# Side-chain changes in an antibody Fv modeled against ribonuclease HI

The antibody covered a surface of ribonuclease HI made up of several β-strands, their adjoining loops and the C-terminal helix. All structures and effects on binding were computed, and none was tested by experiment.

Target sequence: MTYLIANTDAACRGNPGESAIGILIRTSTGQVVKTVSRAIGRMTNNQAEYHAIISALEEASKLGAEELTLIADSELAVKQLTGRYRVKNPGLEPLYAKVKILESKFKKVTYRHVPRERNSDADGLANKAFKS

Starting Fv: VH: EVQLVESGGGLVQPGGSLRLSCAASGFTLSNYYMSWVRQAPGKGLEWVSLILLGGSTYYADSVKGRFIISRDNSKNTLYLQMNSLRAEDTAVYYCARNSVFDGLVVWGQGTTVTVSS VL: DIQLTQSPSFLSASVGDRVTITCRASQGDDFFAAWYQQKPGKAPKLLIYGADRLHSGVPSRFSGSGSGTEFKLTISSLQPEDFATYYCQQLYSYPSGTFGQGTRLEIK

Here is the predicted structure of the unmutated complex.
Amino acid sequence: MTYLIANTDAACRGNPGESAIGILIRTSTGQVVKTVSRAIGRMTNNQAEYHAIISALEEASKLGAEELTLIADSELAVKQLTGRYRVKNPGLEPLYAKVKILESKFKKVTYRHVPRERNSDADGLANKAFKS
Amino acid sequence: EVQLVESGGGLVQPGGSLRLSCAASGFTLSNYYMSWVRQAPGKGLEWVSLILLGGSTYYADSVKGRFIISRDNSKNTLYLQMNSLRAEDTAVYYCARNSVFDGLVVWGQGTTVTVSS
Amino acid sequence: DIQLTQSPSFLSASVGDRVTITCRASQGDDFFAAWYQQKPGKAPKLLIYGADRLHSGVPSRFSGSGSGTEFKLTISSLQPEDFATYYCQQLYSYPSGTFGQGTRLEIK
């Protein structure tokens, strides 16, 4: 799996609140190779989004990806990870640092922001975790 | 071999209905985003509808409320239910499989719908 | 209201020429940009996806580039089989995905 694309989203019941993540990983031709639907405990919306990104990086690395494009509907996380915003929040700093360490396992990681409707499958996977 | 085959086109009067089918072979349809695209005679391509993995659907404004995209995973088949047809719906209709970037990697050969009195 | 404007609408060129077709979207991201070739009576054929990624089996004389809302298709050395109509596509925000109006390429 040389090049993979991950859609990530988080769902939260409050901010902070009980949170879950959804991850969809596909090849460039659109073949699904992994899905994740997992409850991750109580945290803020922004923390949950970072956990979804961390899990996507971990799963893509396990699948042997050399290049990853990570698609999220969190404008804040994408702008922070692409260097457009500084990370000043103490609750986010350790998560940001972990993302940067995980990036080193890849030849290239690209972050893209998309409108919510382009990310609805990842949102559905996150919400599915609340039913279990 | 990966293949898409459309069927169900024909001549229909304005206000009528028609259901198009797209049979997929060589891949599992439910593992991919799928689109309908149409082309009026002598005109360009027009995106019509999209269905995502979880079943979310999207439509061009020109068909919203009149057309319904769906799939039957047990038959590996995509559908387009077209209601309240108008003359401007006259076109060749293609089904297509989306890449992750929504580039349409696999196309059928098309089925023709003619809406005329 | 998303608009996808493709230029030129018509292009006449000689075998061996370098040609460029431009597509400009009113909003969106070149990441979701694609280019297609269509010959008369045939279904369209994908050339480029993700703005600059060459689809498998497409000759290397075809290339794509993009910068935000503007993206281009280039044929580095035009061949006789490249007679066709070319379409850009961007499907960034549902339901507003569109195709450009097309560029008819004729060889002089």
């Amino acid at each position: 799996m040389t090049y993979l694309i991950a859609n990530t989203d988080a769902a939260c019941r409050g901010n902070p609140g009980e949170s879950a993540i959804g991850i969809l990983i596909r090849t460039s031709t659109g073949q699904v190779v992994k899905t994740v639907s997992r409850a991750i405990g109580r945290m803020t919306n922004n923390q949950a989004e970072y956990h979804a990104i961390i899990s996507a990086l971990e799963e893509a690395s396990k699948l042997g990806a050399e290049e990853l494009t990570l698609i999220a509907d969190s404008e804040l996380a994408v702008k922070q990870l692409t260097g457009r915003y500084r990370v000043k929040n103490p609750g986010l700093e350790p998560l940001y640092a972990k993302v940067k360490i995980l990036e080193s396992k890849f030849k290239k990681v690209t972050y893209r922001h998309v409108p919510r409707e382009r990310n609805s499958d990842a949102d559905g996977l996150a919400n599915k975790a609340f039913k279990s | 071999e990966v293949q898409l085959v459309e069927s169900g086109g024909g001549l229909v009067q304005p206000g009528g209905s028609l259901r198009l089918s797209c049979a997929a072979s060589g891949f599992t349809l439910s593992n991919y985003y799928m689109s309908w695209v149409r082309q009026a005679p002598g005109k360009g391509l027009e995106w019509v509808s999209l269905i995502l993995l979880g079943g979310s659907t999207y439509y061009a404004d020109s068909v919203k409320g009149r057309f319904i995209i769906s799939r039957d995973n047990s038959k590996n088949t995509l559908y387009l239910q077209m209601n309240s047809l108008r003359a401007e719906d006259t076109a060749v209709y293609y089904c297509a499989r989306n890449s992750v970037f929504d580039g349409l990697v696999v196309w059928g050969q098309g089925t023709t719908v003619t809406v005329s009195s | 209201d998303i608009q996808l404007t493709q230029s030129p609408s018509f292009l006449s060129a000689s075998v061996g020429d370098r040609v460029t077709i431009t597509c400009r979207a009113s909003q969106g991201d070149d990441f979701f940009a694609a280019w297609y070739q269509q010959k008369p009576g045939k279904a369209p054929k994908l050339l480029i996806y993700g703005a600059d990624r060459l689809h498998s089996g497409v000759p290397s004389r075809f290339s794509g580039s993009g910068s935000g809302t503007e993206f281009k298709l280039t044929i580095s050395s035009l061949q006789p089989e490249d007679f066709a109509t070319y379409y850009c596509q961007q499907l960034y925000s549902y339901p507003s995905g569109t195709f450009g109006q097309g560029t008819r390429l004729e060889i002089k």

Numbering is sequential along each chain. Antibody residues are marked HC (heavy chain) or LC (light chain), and unmarked residues belong to the target. Initially, the heavy chain reached the S28–T29 loop and D121 on the helix, the light chain covered R112 through P115, and both met R118. Each design was compared with the parent, the best design up to that point.

## 1. HC Y33Q

HC Y33, in CDR-H1, lay against R26 and hydrogen-bonded to D121. Changing it to glutamine was predicted to destabilize the complex. The glutamine kept the bond to D121 but lost R26, and the backbone bond between HC V100 and S28 disappeared. A flexible amide probably could not replace the ring's broad contact with the arginine. The starting design remained the parent.

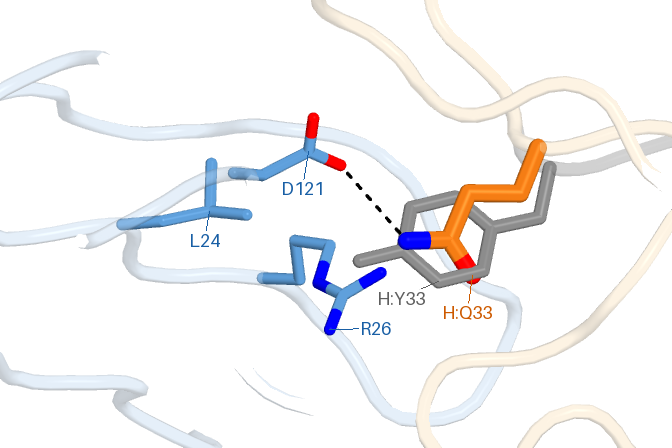
HC Y33Q near L24, R26 and D121, with the old side chain in gray, the new one in orange and target residues in blue. Each close-up shows one of several predicted models, with close polar atoms joined by dashes; the text counts only contacts that most of the models share.

## 2. HC G54L and HC S56K

In CDR-H2, HC G54 bonded to D121 through its backbone, while HC S56 only grazed S120. Once both changes were introduced, the Fv became a tighter predicted binder. The leucine kept the backbone bond and rested against D121 and G124, whereas the lysine stayed peripheral. HC L52 gained contact with D121, HC L53 reached V32 and HC Y58 bonded to S120, although HC F101 left Y3. Fuller coverage of the helix may explain the gain, but neither change was tested alone. Both were carried forward.

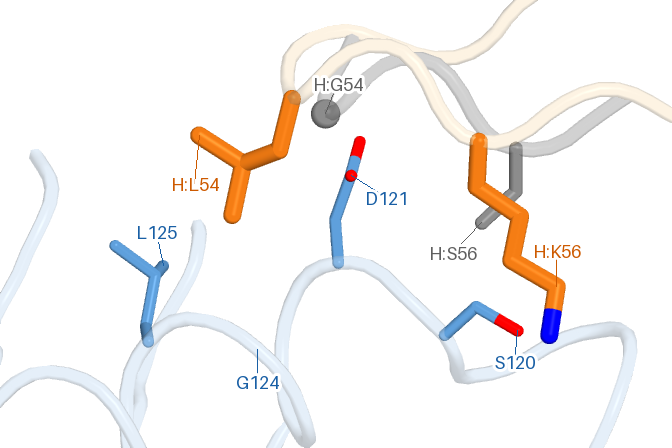
HC G54L and HC S56K beside S120, D121, G124 and L125.

## 3. LC F32W and LC S93D

LC F32 sat against I71, R112 and V114, and LC S93 lay at the fringe of P115, E117 and R118. With tryptophan and aspartate in their places, the Fv was expected to bind more loosely. The tryptophan exchanged R112 for R118, the salt bridge from LC D29 to R112 was lost, and the new aspartate sat near E117. Either repulsion between the acids or disturbance around R112 could have been responsible. The parent was retained.

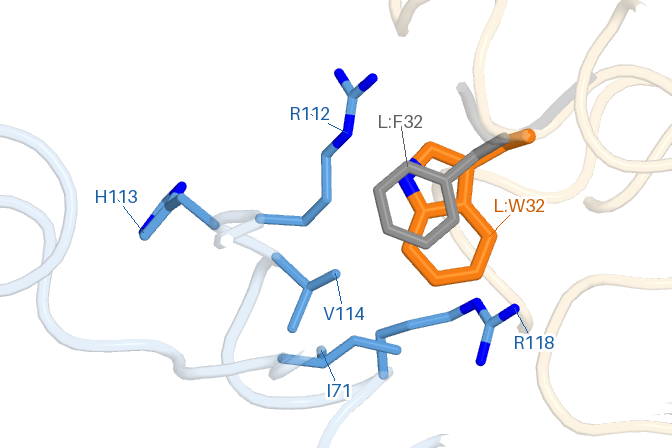
LC F32W among I71, R112, H113, V114 and R118.

## 4. HC Y33E and HC L54G

HC Y33 contacted R26 and bonded to D121, while HC L54 lay over D121 and G124. Substituting glutamate and glycine, respectively, was predicted to destabilize the complex severely. The Fv could not be placed reliably, so no new contacts could be assigned. Glycine had been tolerated in the starting design, which casts suspicion on the glutamate: it removed the ring and would put an acid near D121. Neither change was kept.

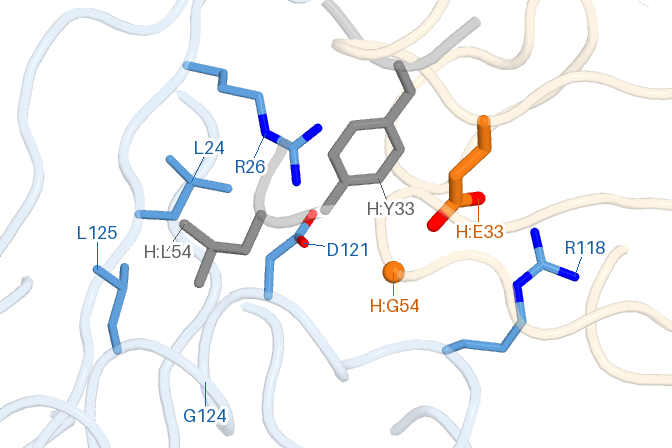
HC Y33E and HC L54G with L24, R26, R118, D121, G124 and L125.

## 5. HC D102H and LC Y92S

HC D102 formed a salt bridge with R118, and LC Y92 bonded to H113 while covering V114 and P115. With histidine and serine introduced, the Fv became a far weaker predicted binder, and its position on the target was uncertain. Histidine lacks the negative charge that complements arginine, and serine offers little of tyrosine's reach or surface. Either loss may have mattered, and both changes were discarded.

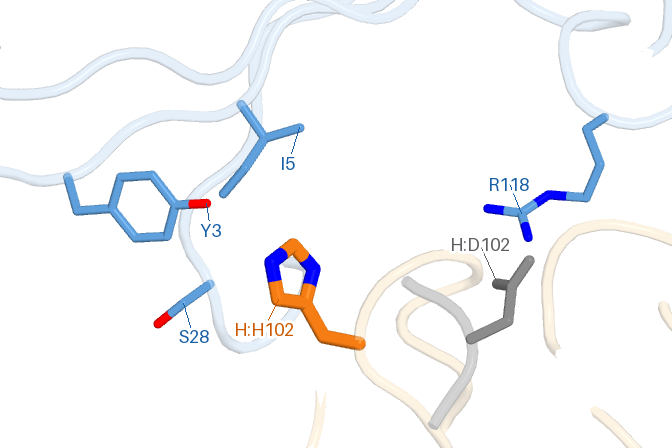
HC D102H, overlaid on the parent's pose, with Y3, I5, S28 and R118.

## 6. HC V105N

HC V105, in CDR-H3, had no persistent contact with the target. Once asparagine was adopted, the Fv was predicted to bind much more tightly. The new amide bonded to the backbone of T29, which a valine side chain cannot do. HC Y32 also met T29, HC N31 formed a backbone bond with V32, and LC S93 bonded to E117, while HC L53 lost its packing against D121. Anchoring the target loop probably helped seat the neighboring CDR-H1. This design became the parent.

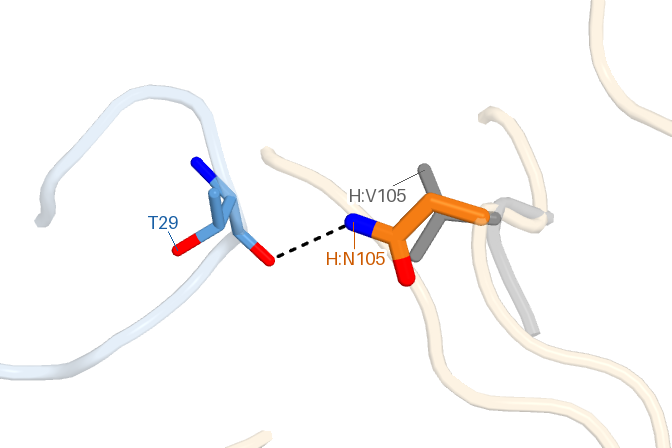
HC V105N next to T29.

## 7. HC L52G and HC K56S

HC L52 rested against D121, and HC K56 brushed S120. Changing them to glycine and serine was predicted to destabilize the complex. Both new residues made only marginal contact with the helix, and HC Y33 lost R26. The leucine may have supported that tyrosine as well as covering D121, although a contribution from the lysine could not be excluded. The parent stood.

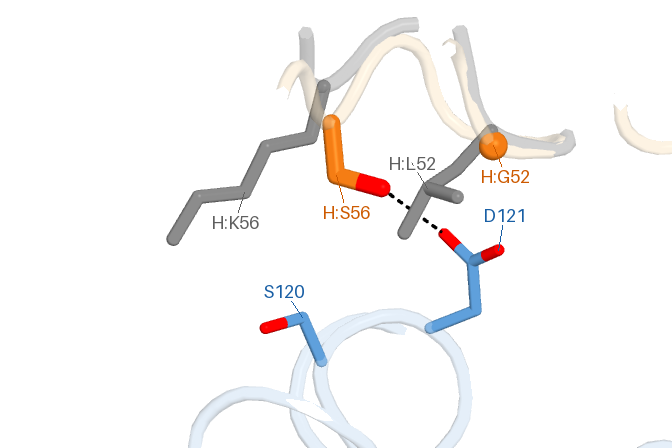
HC L52G and HC K56S facing S120 and D121.

## 8. HC V100A and HC G103D

HC V100 contacted I5 and S28 and shared a backbone bond with S28, whereas HC G103 had no lasting target contact. With alanine and aspartate introduced, the Fv became a tighter predicted binder. The alanine preserved those interactions and added contact and a backbone bond with R26; the aspartate stayed clear of the target. HC Y33 reached L24, and HC F101 regained Y3 and bonded to R118 through its backbone. The light chain gave up contact with S28 and hydrogen bonds to E117 and R118. A smaller side chain may have let CDR-H3 settle closer, but the aspartate could also have shaped the loop. Both changes were carried forward.

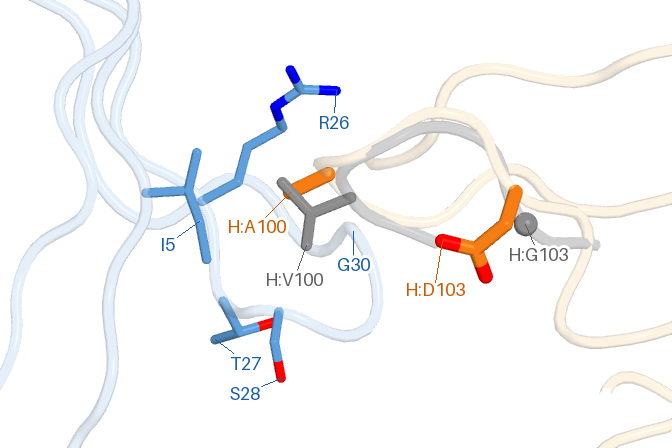
HC V100A and HC G103D with I5, R26, T27, S28 and G30.

## 9. HC L53Y and LC L91R

HC L53 lay against L24 and V32 and bonded to D121 through its backbone, as LC L91 did to R118. The variant carrying tyrosine and arginine was expected to bind about as before. Both backbone bonds survived. The tyrosine extended to T35, but the arginine brought a positive charge near R118. Elsewhere, LC D30 gained a salt bridge with R112, while HC A100 and HC F101 lost their bonds to R26 and R118. Gains and losses may have canceled, and the parent was kept.

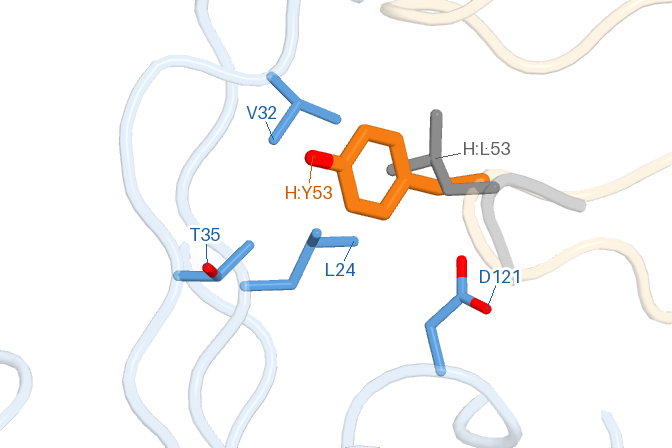
HC L53Y near L24, V32, T35 and D121.

## 10. HC S99G

HC S99 rested against T29. Changing it to glycine left the predicted stability of the complex essentially unchanged. The glycine only skimmed the target loop, LC Y49 regained S28, and LC Y92 lost V114. The serine side chain apparently contributed little. The change was not adopted.

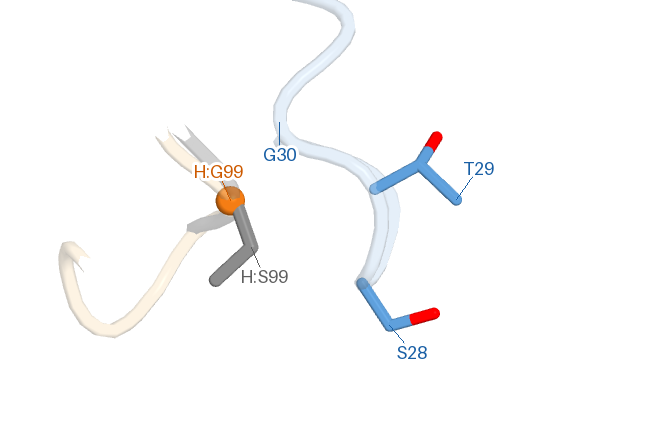
HC S99G beside S28, T29 and G30.

## 11. HC L54S and LC R53K

HC L54 covered D121, G124 and L125. LC R53 lay against and bonded to Y3 and formed a salt bridge with E67, but sat near the positively charged K108. With serine and lysine introduced, the Fv was neither a tighter nor a weaker predicted binder. The serine hydrogen-bonded to D121, while the lysine retained only slight contact with Y3. Relief of repulsion from K108 may have offset some losses, but the contacts did not fully explain this tolerance. The parent was retained.

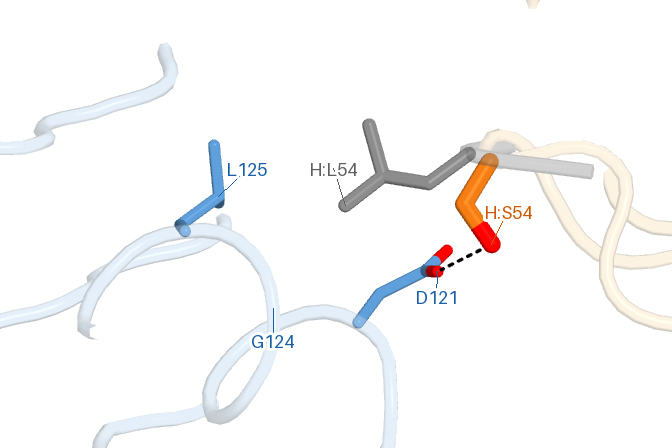
HC L54S alongside D121, G124 and L125.

## 12. HC N31D and HC R97H

HC N31 shared a backbone bond with V32, and HC R97 grazed T29. Once aspartate and histidine were adopted, the Fv was predicted to bind more loosely. Both direct contacts persisted. HC A100 and HC F101 lost their bonds to R26 and R118, but the same shifts had accompanied the neutral result of design 9. The contacts therefore left the decline unexplained, and both changes were dropped.

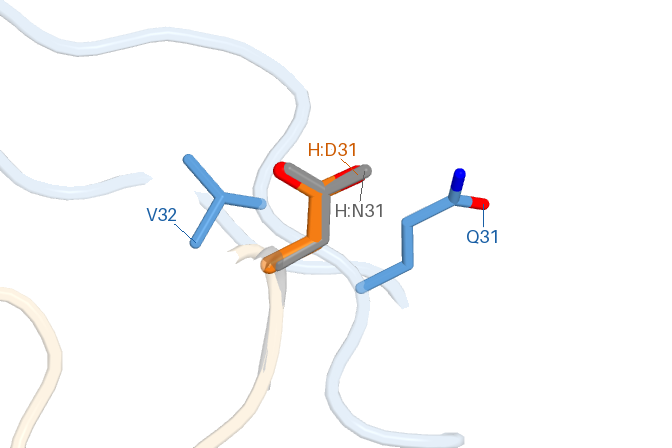
HC N31D next to Q31 and V32.

## 13. HC N98G and LC Y92L

HC N98 lightly touched T29 and G30, while LC Y92 bonded to H113 and covered V114 and P115. Changing them to glycine and leucine was predicted to destabilize the complex greatly. The glycine remained marginal, and the leucine kept only V114. HC Y33 lost L24, and both HC F101 and LC F32 lost R118. Together with design 5, this suggested that the tyrosine's ring and hydroxyl mattered, though the glycine might also have loosened CDR-H3. The parent stood.

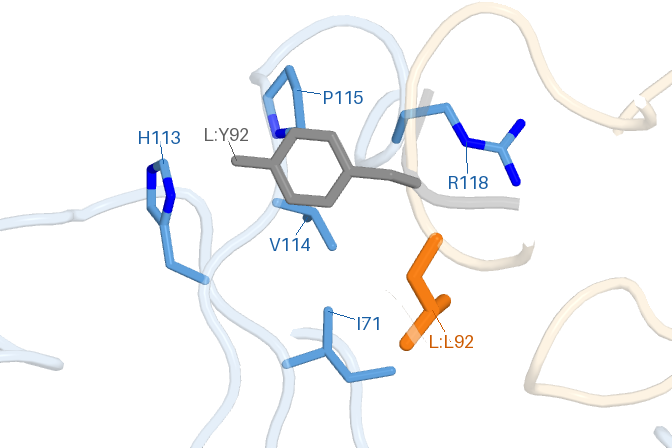
LC Y92L with I71, H113, V114, P115 and R118.

## 14. HC Y33W

HC Y33 lay against L24, R26 and D121 and bonded to D121. Once tryptophan was introduced, the Fv became a much weaker predicted binder. The indole kept R26 and the hydrogen bond but no longer fitted against L24 or D121. HC F101 lost its bond to R118, and light-chain contacts with T69 and V114 disappeared. Since glutamine had also kept the hydrogen bond yet fared worse, tyrosine's size and shape probably mattered. The change was discarded.

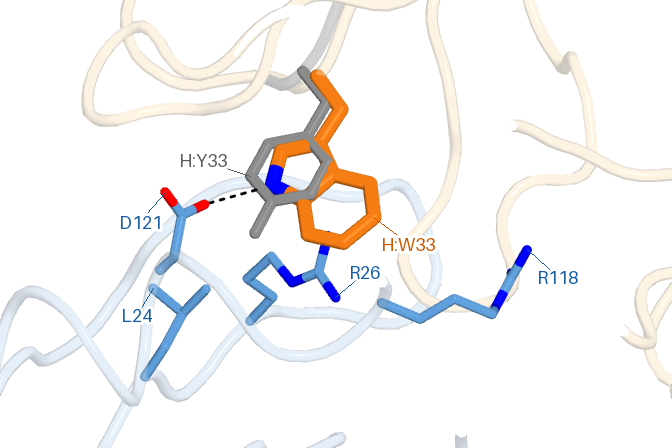
HC Y33W among L24, R26, R118 and D121.

## The best design and the target's preferences

Design 8 was best overall, with a confidently modeled interface and far stronger predicted binding than the starting Fv. It carried HC G54L, S56K, V100A, G103D and V105N.

Final Fv: VH: EVQLVESGGGLVQPGGSLRLSCAASGFTLSNYYMSWVRQAPGKGLEWVSLILLLGKTYYADSVKGRFIISRDNSKNTLYLQMNSLRAEDTAVYYCARNSAFDDLNVWGQGTTVTVSS VL: DIQLTQSPSFLSASVGDRVTITCRASQGDDFFAAWYQQKPGKAPKLLIYGADRLHSGVPSRFSGSGSGTEFKLTISSLQPEDFATYYCQQLYSYPSGTFGQGTRLEIK

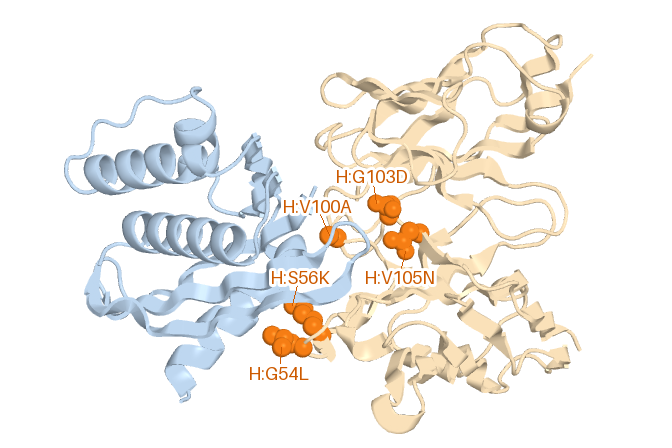
The final complex, with the target in pale blue, the antibody in pale orange and side chains that differ from the start as orange spheres.

The predictions favored tyrosine at HC 33, spanning L24, R26 and D121, and asparagine at HC 105, bonding to the T29 backbone. These had the clearest support, from single changes. Paired changes pointed to leucine at HC 52 against D121, a small residue at HC 100 near R26 and S28, an acid at HC 102 opposite R118, phenylalanine at LC 32 over I71 and V114, and tyrosine at LC 92 along H113 through P115. HC 53, 54 and 99 and LC 53 and 91 accepted alternatives without predicted gain.

The models argued against making HC 33 smaller or larger and, less directly, against removing the LC Y92 ring or placing acids near E117 or D121. Overall, they favored closely fitted aromatic rings, complementary charges at R112 and R118, and hydrogen bonds to the target's exposed backbone.